# Nanobody variants against a Streptomyces CATRA-Associated Small Protein domain-containing protein

Target sequence: MDKWGLIERIARTERWLLVDADWLAVGEAFSLIHRARAAQDPAGVRAALAALEPLEQKQPRRVTNTLGPGVHSISDELNERRSALIVEVSGDPDEHREPPAREAAR

Starting nanobody (VHH), numbered sequentially rather than by an antibody scheme: EVQLVESGGGLVQPGGSLRLSCAASGFTLSDYEMHWVRQAPGKGLEWIGRITPEGELLYAPSLKSLVTISRDNSKNTLYLQMNSLRAEDTATYYCVRWIDYGGIYGPDHWGQGTTVTVSS

This is the structural model for those sequences.
């Protein structure tokens, strides 16, 4: 999984509607992504993304006036974790290097 | 053309305050979720916080009491107020536009950054 695909998968959770137990599973997936990246463990990252797939499949195709019981949007706390993880992933060594200005100008 | 230009960085003493600016052009700033991110020398990127088009604020928990994000829509400019600065706040500070294109969410444009050095 390249980092842009990983960012997109993490980012799209902001708009999900889930019950509390499912939101806890999202939080666990975020933690696993962080730990697996620190351990240079791409299989761990894939496992975390696989845990997110069934939760995404619960999302309605369109917003309705009626939500199931206990279904709600992302909490502020979890959204802070989501945002921090997206930025962390964006910051790999290739994102930190600036191209030389003279070479970029051709 | 979308441009983000940060300014207001410089040398500041510990305990001081500083306000950073991010002038946006090529788009209406209040139509997008806007974020501040910083990078200390030799470290990874650290998310600071963001403001939504509706004006809703969210901050990293460790920085929540030290920073304030605001904007002036008439100047198309985003601000980061930082207080009680410490040496660990030495970093390059970036403003970042976040997008939503057909279900794709995330950062799409970064400024070049402005450098803050906190030193006695």
């Amino acid at each position: 999984m390249d980092k842009w695909g990983l960012i997109e998968r993490i980012a799209r959770t902001e708009r999900w509607l889930l019950v509390d137990a499912d939101w806890l599973a999202v939080g666990e997936a975020f933690s696993l992504i962080h730990r697996a990246r620190a351990a240079q463990d791409p299989a761990g990252v894939r496992a975390a993304l696989a845990a997110l797939e069934p939760l995404e499949q619960k999302q309605p195709r369109r917003v309705t006036n009626t939500l199931g019981p206990g279904v709600h949007s992302i909490s502020d706390e979890l959204n802070e974790r989501r945002s921090a993880l997206i930025v962390e992933v964006s910051g790999d060594p290739d994102e930190h290097r600036e191209p030389p200005a003279r070479e970029a100008a051709r | 053309e979308v441009q983000l230009v940060e300014s207001g960085g410089g040398l500041v003493q510990p305990g001081g305050s500083l306000r950073l600016s991010c002038a946006a052009s090529g788009f209406t700033l209040s139509d997008y979720e806007m974020h501040w991110v910083r990078q200390a020398p030799g470290k990874g990127l650290e998310w600071i916080g963001r403001i939504t088009p509706e004006g809703e604020l969210l901050y990293a928990p460790s920085l929540k009491s030290l920073v304030t994000i605001s904007r002036d829509n008439s100047k198309n400019t985003l601000y980061l107020q930082m207080n009680s600065l410490r040496a660990e706040d030495t970093a390059t500070y970036y403003c970042v536009r976040w997008i939503d294109y057909g279900g794709i969410y995330g950062p799409d444009h970064w400024g070049q950054g402005t450098t803050v050095t906190v030193s006695s």

All structures and changes in binding described here come from computation, and none from experiment.

## Leu58 to Asp

In the starting binder, Leu58 of CDR2 rests against Asp76, Asn79 and Glu80 on a target helix. When it becomes Asp, predicted affinity falls sharply, and the starting design remains the parent sequence. The candidate cannot be placed reliably on the target. The mutation probably costs nonpolar contact while bringing a negative charge up to acidic side chains.

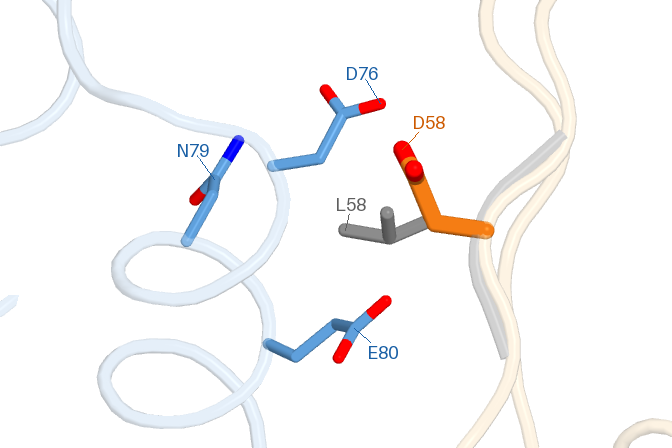
Leu58 (gray) to Asp (orange), overlaid on the parent's pose, with target Asp76, Asn79 and Glu80 in blue. Each close-up shows one of several predicted models, with close polar atoms joined by dashes; the discussion ignores those that don't recur across predictions.

## Tyr105 to Val

Tyr105 in CDR3 lies against target Ala11, Arg12 and Arg15 and hydrogen-bonds to Arg15. With Val in its place, the candidate comes out ahead in the prediction and becomes the parent sequence. Val105 keeps only the Ala11 contact, while binder Arg50 gains a salt bridge to target Glu14. The compact side chain may let this version of the loop settle more easily against the helix.

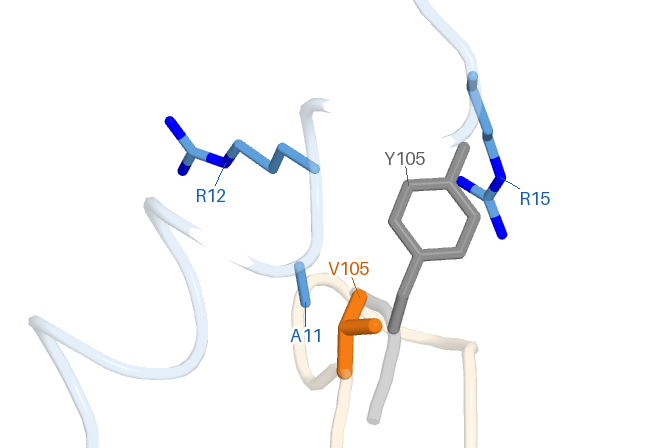
Tyr105 to Val, with target Ala11, Arg12 and Arg15.

## Val105 to Leu

Val105, which contacts target Ala11, is lengthened to Leu. Predicted affinity holds steady, and Val is retained. The binder shifts, leaving Leu105 grazing target Ala11, Glu14, Arg82 and Ile86. Binder Trp98 reaches target Ser83 and binder Ile104 reaches target Glu8, but the Arg50 salt bridge and a contact between binder Pro61 and target Glu80 disappear. These changes plausibly cancel.

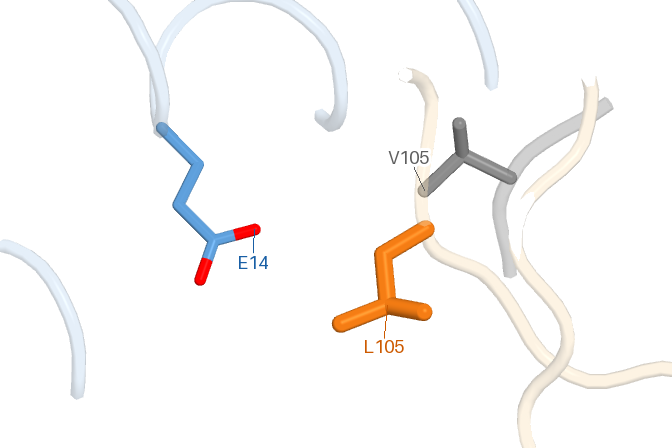
Val105 to Leu, with the parent overlaid on the new pose and target Glu14 shown.

## Arg50 to Leu

Leu replaces Arg50, the CDR2 residue paired with target Glu14. The result is a much poorer predicted binder and is set aside. In the altered pose, Leu50 only brushes target Ser83, and binder Pro61 leaves target Glu80. The lost salt bridge may matter less than the arrival of a branched, nonpolar group among polar target residues.

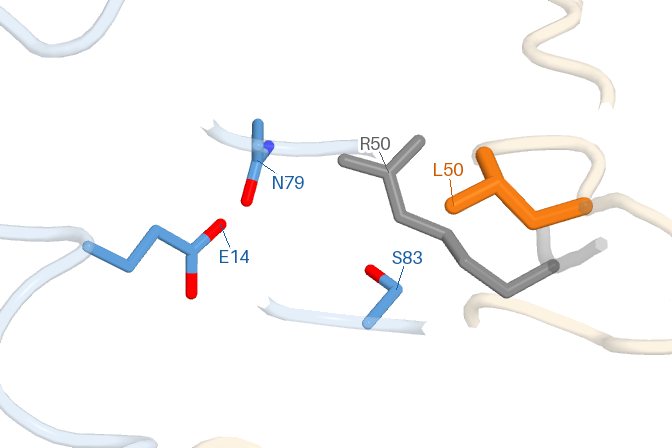
Arg50 to Leu, with target Glu14, Asn79 and Ser83.

## Trp98 to Asn

Trp98 in CDR3, which sits against target Ile86 and Val87, is mutated to Asn. Predicted affinity drops steeply, so Trp stays. Asn98 makes no lasting contact and the binder moves, losing the Arg50 salt bridge and bringing its Asp100 near the like-charged target Glu14. A small amide probably cannot cover this hydrophobic patch as the indole ring does.

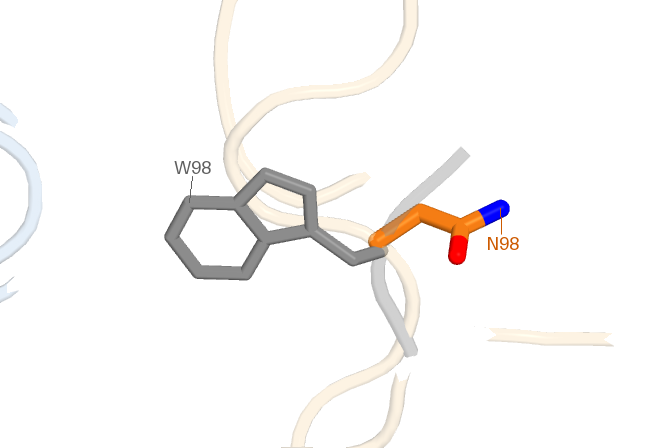
Trp98 to Asn, with the parent overlaid on the new pose.

## Tyr59 to Asn

Tyr59 in CDR2 makes only glancing contact with target Glu80. Changing it to Asn leaves the prediction essentially level, and the parent sequence stands. Asn59 skims the same residue, while binder Pro61 loses its contact there. The aromatic ring appears to contribute little.

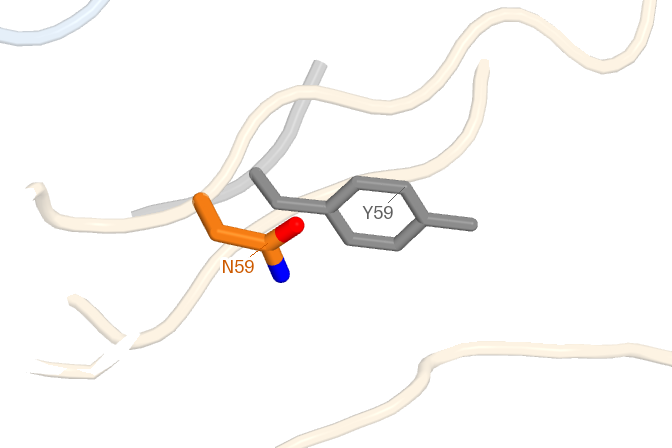
Tyr59 to Asn in the binder.

## Arg50 to Ser

This candidate exchanges Arg50, the partner of target Glu14, for Ser. It ties with the parent sequence in the prediction and is not carried forward. Ser50 has no persistent contact, and as the binder repositions, its Tyr59 gains a backbone hydrogen bond with target Glu80 and its Pro61 loses contact. The salt bridge thus looks dispensable, suggesting that the earlier penalty arises from Leu itself.

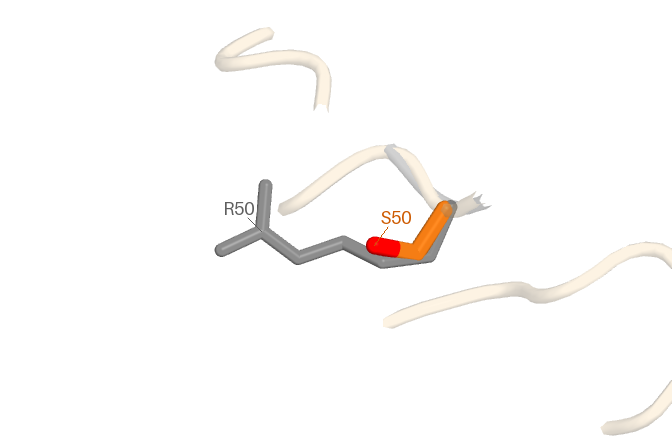
Arg50 to Ser, with the parent overlaid on the new pose.

## Gly106 to Asp

Gly106 in CDR3, just within reach of target Ile7, becomes Asp. Predicted affinity is about the same, and the mutation is dropped. In a shifted pose, Asp106 lies against target Arg102 and forms a salt bridge with it, while binder Pro61 separates from target Glu80. The new ion pair may only repay the cost of taking water away from its charges.

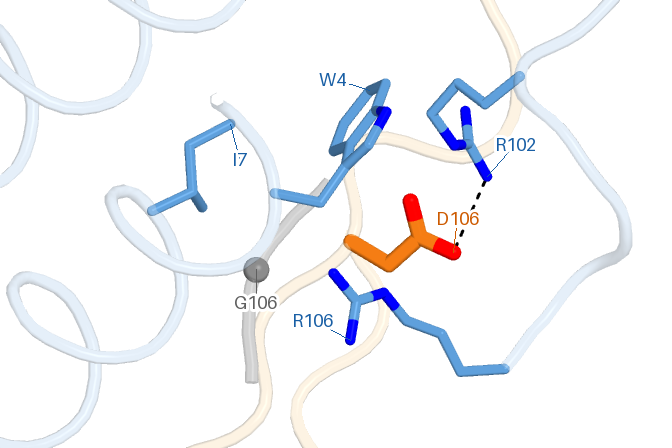
Gly106 to Asp, with target Trp4, Ile7, Arg102 and Arg106.

## Leu58 to Lys

Lys is substituted for Leu58, which spans target Asp76, Asn79 and Glu80. The candidate comes out far behind in the prediction, and Leu is kept. The pose changes, and Lys58 forms a salt bridge with Asp76 but no longer rests on Asn79 or Glu80. Complementary charge apparently cannot replace the close fit of Leu.

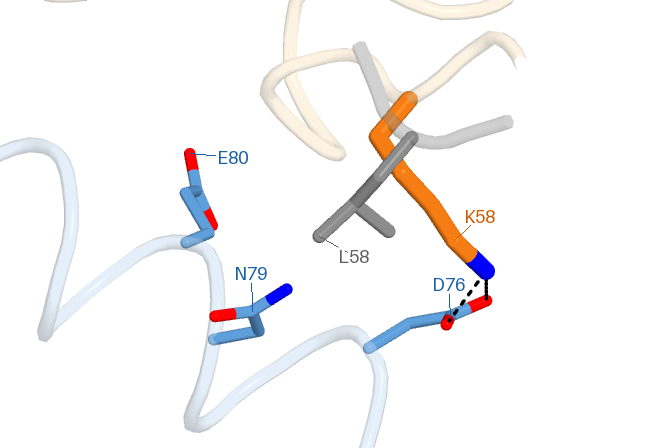
Leu58 to Lys, with target Asp76, Asn79 and Glu80.

## Ile99 to Gly

Ile99 in CDR3 has no consistent contact with the target and is reduced to Gly. Predicted affinity rises, and Gly99 joins Val105 in the parent sequence. Gly99 makes no stable contact either, and the salt bridge from binder Arg50 to target Glu14 is lost, so the contacts do not explain the gain. Greater backbone freedom in CDR3 is one possibility.

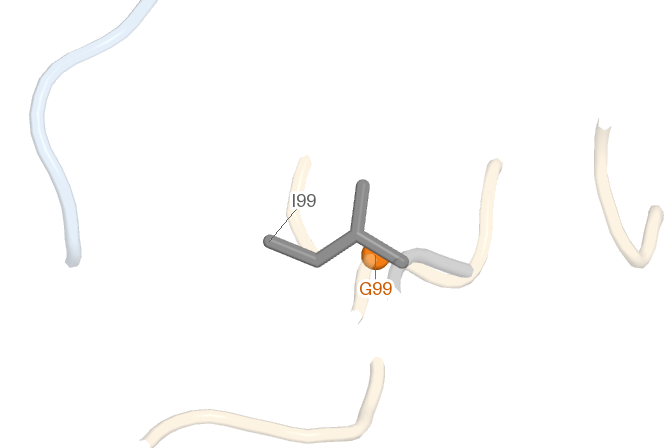
Ile99 to Gly, with the previous parent overlaid on the new pose.

## Val105 to Tyr

Val105, now in light contact with target Ile7, Ala11 and Arg15, is returned to Tyr. The prediction scarcely changes, so Val remains. Tyr105 lies against target Glu8 and Ala11, without its original hydrogen bond to Arg15. The earlier advantage of Val seems to depend on the surrounding loop, which now contains Gly99.

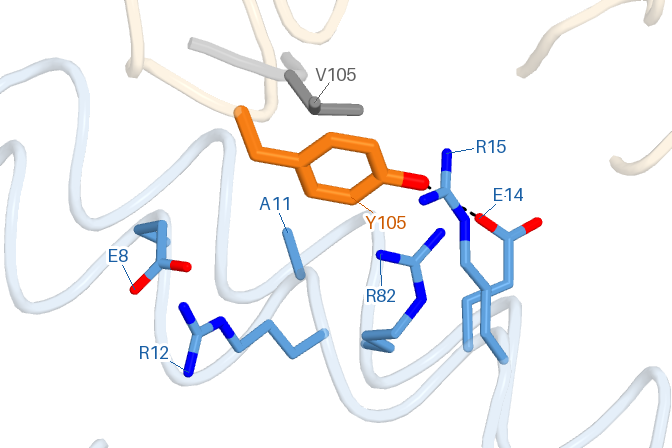
Val105 to Tyr, with target Glu8, Ala11, Arg12, Glu14, Arg15 and Arg82.

## Gly103 to Ile

Ile is introduced at Gly103, a CDR3 position with no regular target partner. The candidate is a comparable predicted binder and is not adopted. Although the pose adjusts, Ile103 only grazes target Glu8, probably burying too little surface to matter.

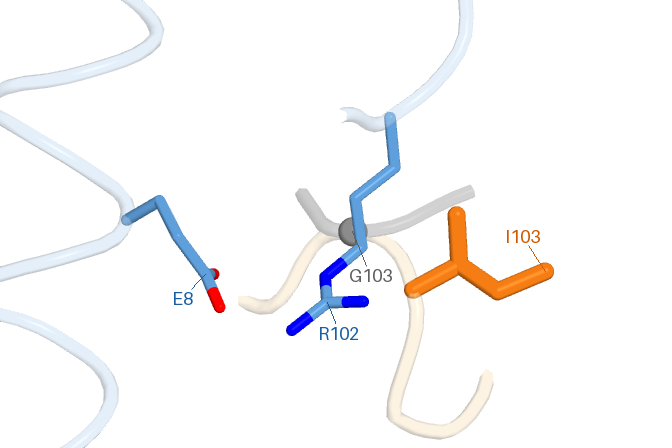
Gly103 to Ile, with target Glu8 and Arg102.

## Glu33 to Ile

Glu33 in CDR1 sits near target Glu14, which is also negatively charged. On mutation to Ile, predicted affinity falls a long way, and Glu is retained. Ile33 removes the apparent repulsion but finds no steady partner. The contacts leave this loss unexplained, though Glu33 might help organize the binder's own loops.

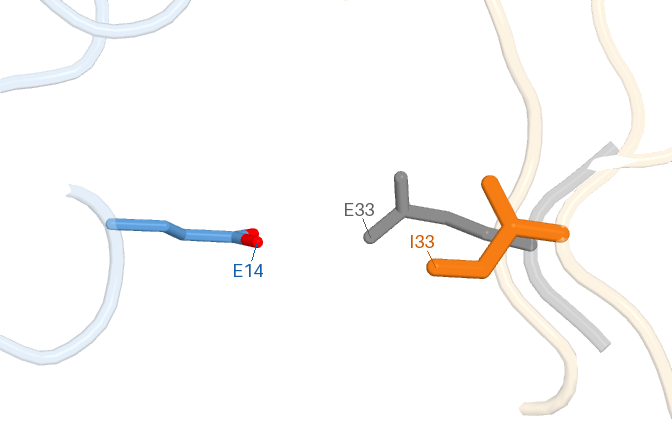
Glu33 to Ile, with target Glu14.

## Leu58 to Tyr

Leu58, still seated on target Asp76, Asn79 and Glu80, is changed to Tyr. This gives a far poorer predicted binder, which is discarded. The binder shifts, and Tyr58 contacts Asp76 and Glu80 but not Asn79. Together with the Asp and Lys candidates, this suggests that the site favors the size and aliphatic shape of Leu.

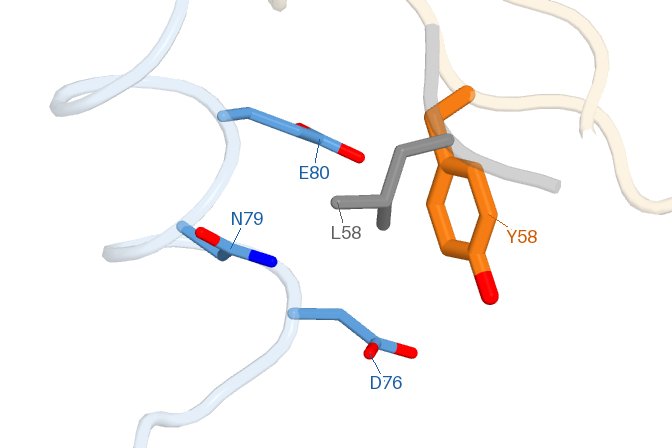
Leu58 to Tyr, with target Asp76, Asn79 and Glu80.

## Tyr59 to Met

Met takes the place of Tyr59 at the fringe of target Glu80. Predicted affinity hardly moves, leaving the parent sequence as it is. Met59 makes the same marginal contact, so a flexible nonpolar chain seems to offer nothing extra here.

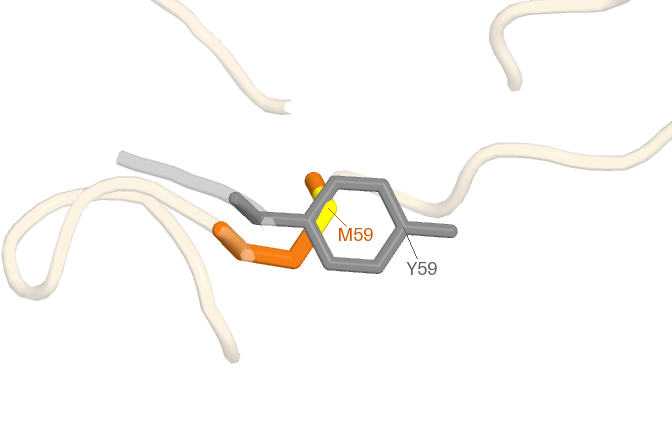
Tyr59 to Met in the binder.

## Glu54 to Asp

Glu54 in CDR2, which has no sustained target contact, is shortened to Asp. The two sequences come out even in the prediction, and Glu stays. Asp54 is likewise unengaged, as is reasonable for a charge-preserving mutation outside the contact surface.

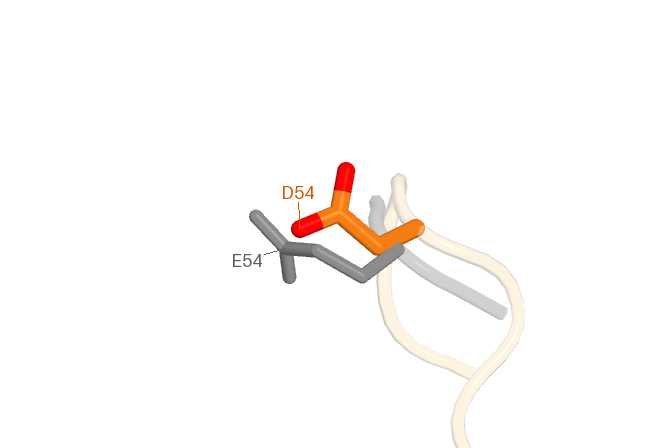
Glu54 to Asp in the binder.

## Tyr59 to Lys

Mutating Tyr59 to Lys puts a positive charge at a position that brushes target Glu80. Predicted binding is similar, and the mutation is not kept. Lys59 touches Glu80 only lightly and forms no salt bridge, perhaps because its amino group stays in solvent.

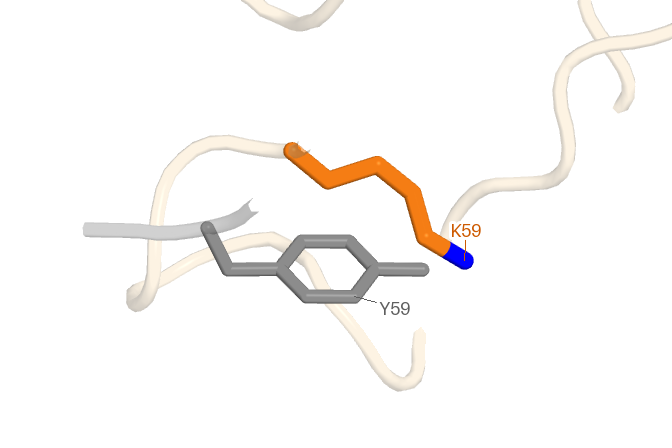
Tyr59 to Lys in the binder.

## Gly106 to Leu

Gly106, which has no stable target contact in the current parent sequence, becomes Leu. The candidate is a better predicted binder and takes over as the parent sequence. Leu106 rests against target Ile7, and the pose shifts. Binder Trp98 trades target Val87 for Ser83, binder Tyr101 meets target Arg102, and binder Ile104 meets target Ala11. The gain likely reflects the new hydrophobic contact along with broader engagement of CDR3.

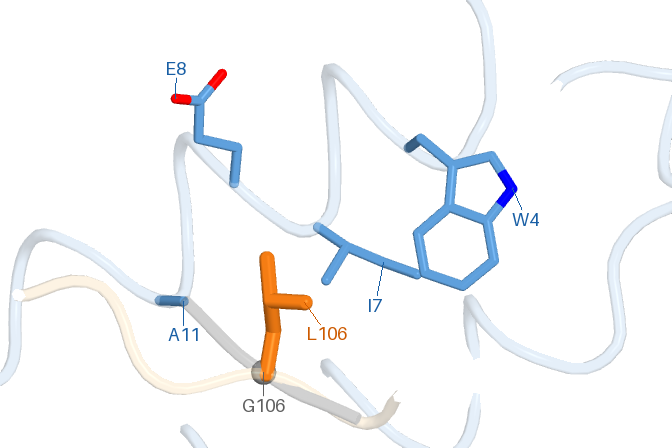
Gly106 to Leu, with target Trp4, Ile7, Glu8 and Ala11.

## Tyr59 to His

Tyr59, still only skimming target Glu80, is replaced by His. Predicted affinity is effectively unchanged, and Tyr is retained. His59 keeps the same faint contact as Asn, Met and Lys, consistent with a side chain that matters little to the interface.

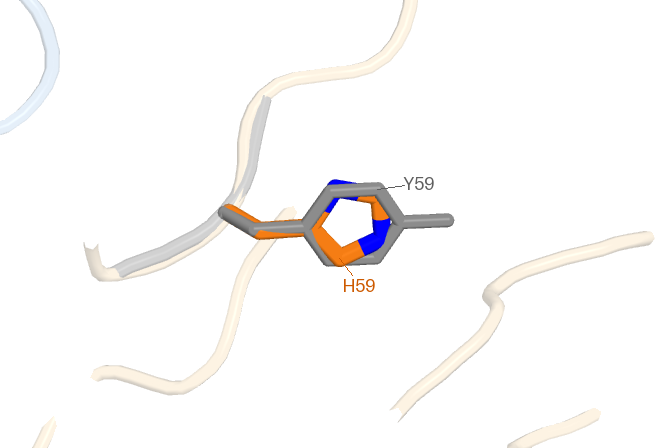
Tyr59 to His in the binder.

## Ile99 to Gly, Tyr105 to Val and Gly106 to Leu together

The best design overall carries these three CDR3 mutations. It comes out far ahead of the starting nanobody in the prediction, and its interface is modelled with confidence.

Final sequence: EVQLVESGGGLVQPGGSLRLSCAASGFTLSDYEMHWVRQAPGKGLEWIGRITPEGELLYAPSLKSLVTISRDNSKNTLYLQMNSLRAEDTATYYCVRWGDYGGIVLPDHWGQGTTVTVSS

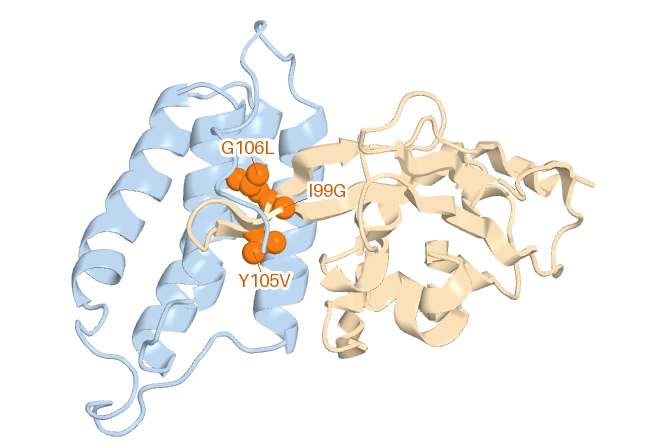
The final complex, with the target pale blue, the binder pale orange and side chains that differ from the start as orange spheres.

The predictions favor a binder that covers the target's helical surface from Asp76 to Gly91 with mostly nonpolar side chains. Binder Leu58 fits across target Asp76, Asn79 and Glu80, and the large ring of binder Trp98 covers target Ser83 and Ile86. The binder's Pro107 and framework residues Val37, Leu45, Trp47 and Trp110 extend this surface, and its Lys64 pairs with target Glu80, although none of these is tested by mutation.

Against the target's N-terminal helix, the predictions favor hydrophobic Leu at binder position 106, reaching target Ile7, in a loop that has Gly at position 99. Binder Ile104 adds contact with target Glu8, Ala11 and Arg12, while target Arg15 makes a salt bridge with binder Asp100 and a backbone hydrogen bond with binder Gly103. Val suits binder position 105, though its advantage depends on context, and position 59 tolerates varied side chains.

The binder mutations to avoid, according to the predictions, are charged or aromatic replacements for Leu58, a small polar residue in place of Trp98, and branched nonpolar residues at Glu33 or Arg50. Charge matching alone is a poor guide on this target, since neither the salt bridges introduced at binder positions 58 and 106 nor the removal of the like charge at position 33 raises predicted affinity.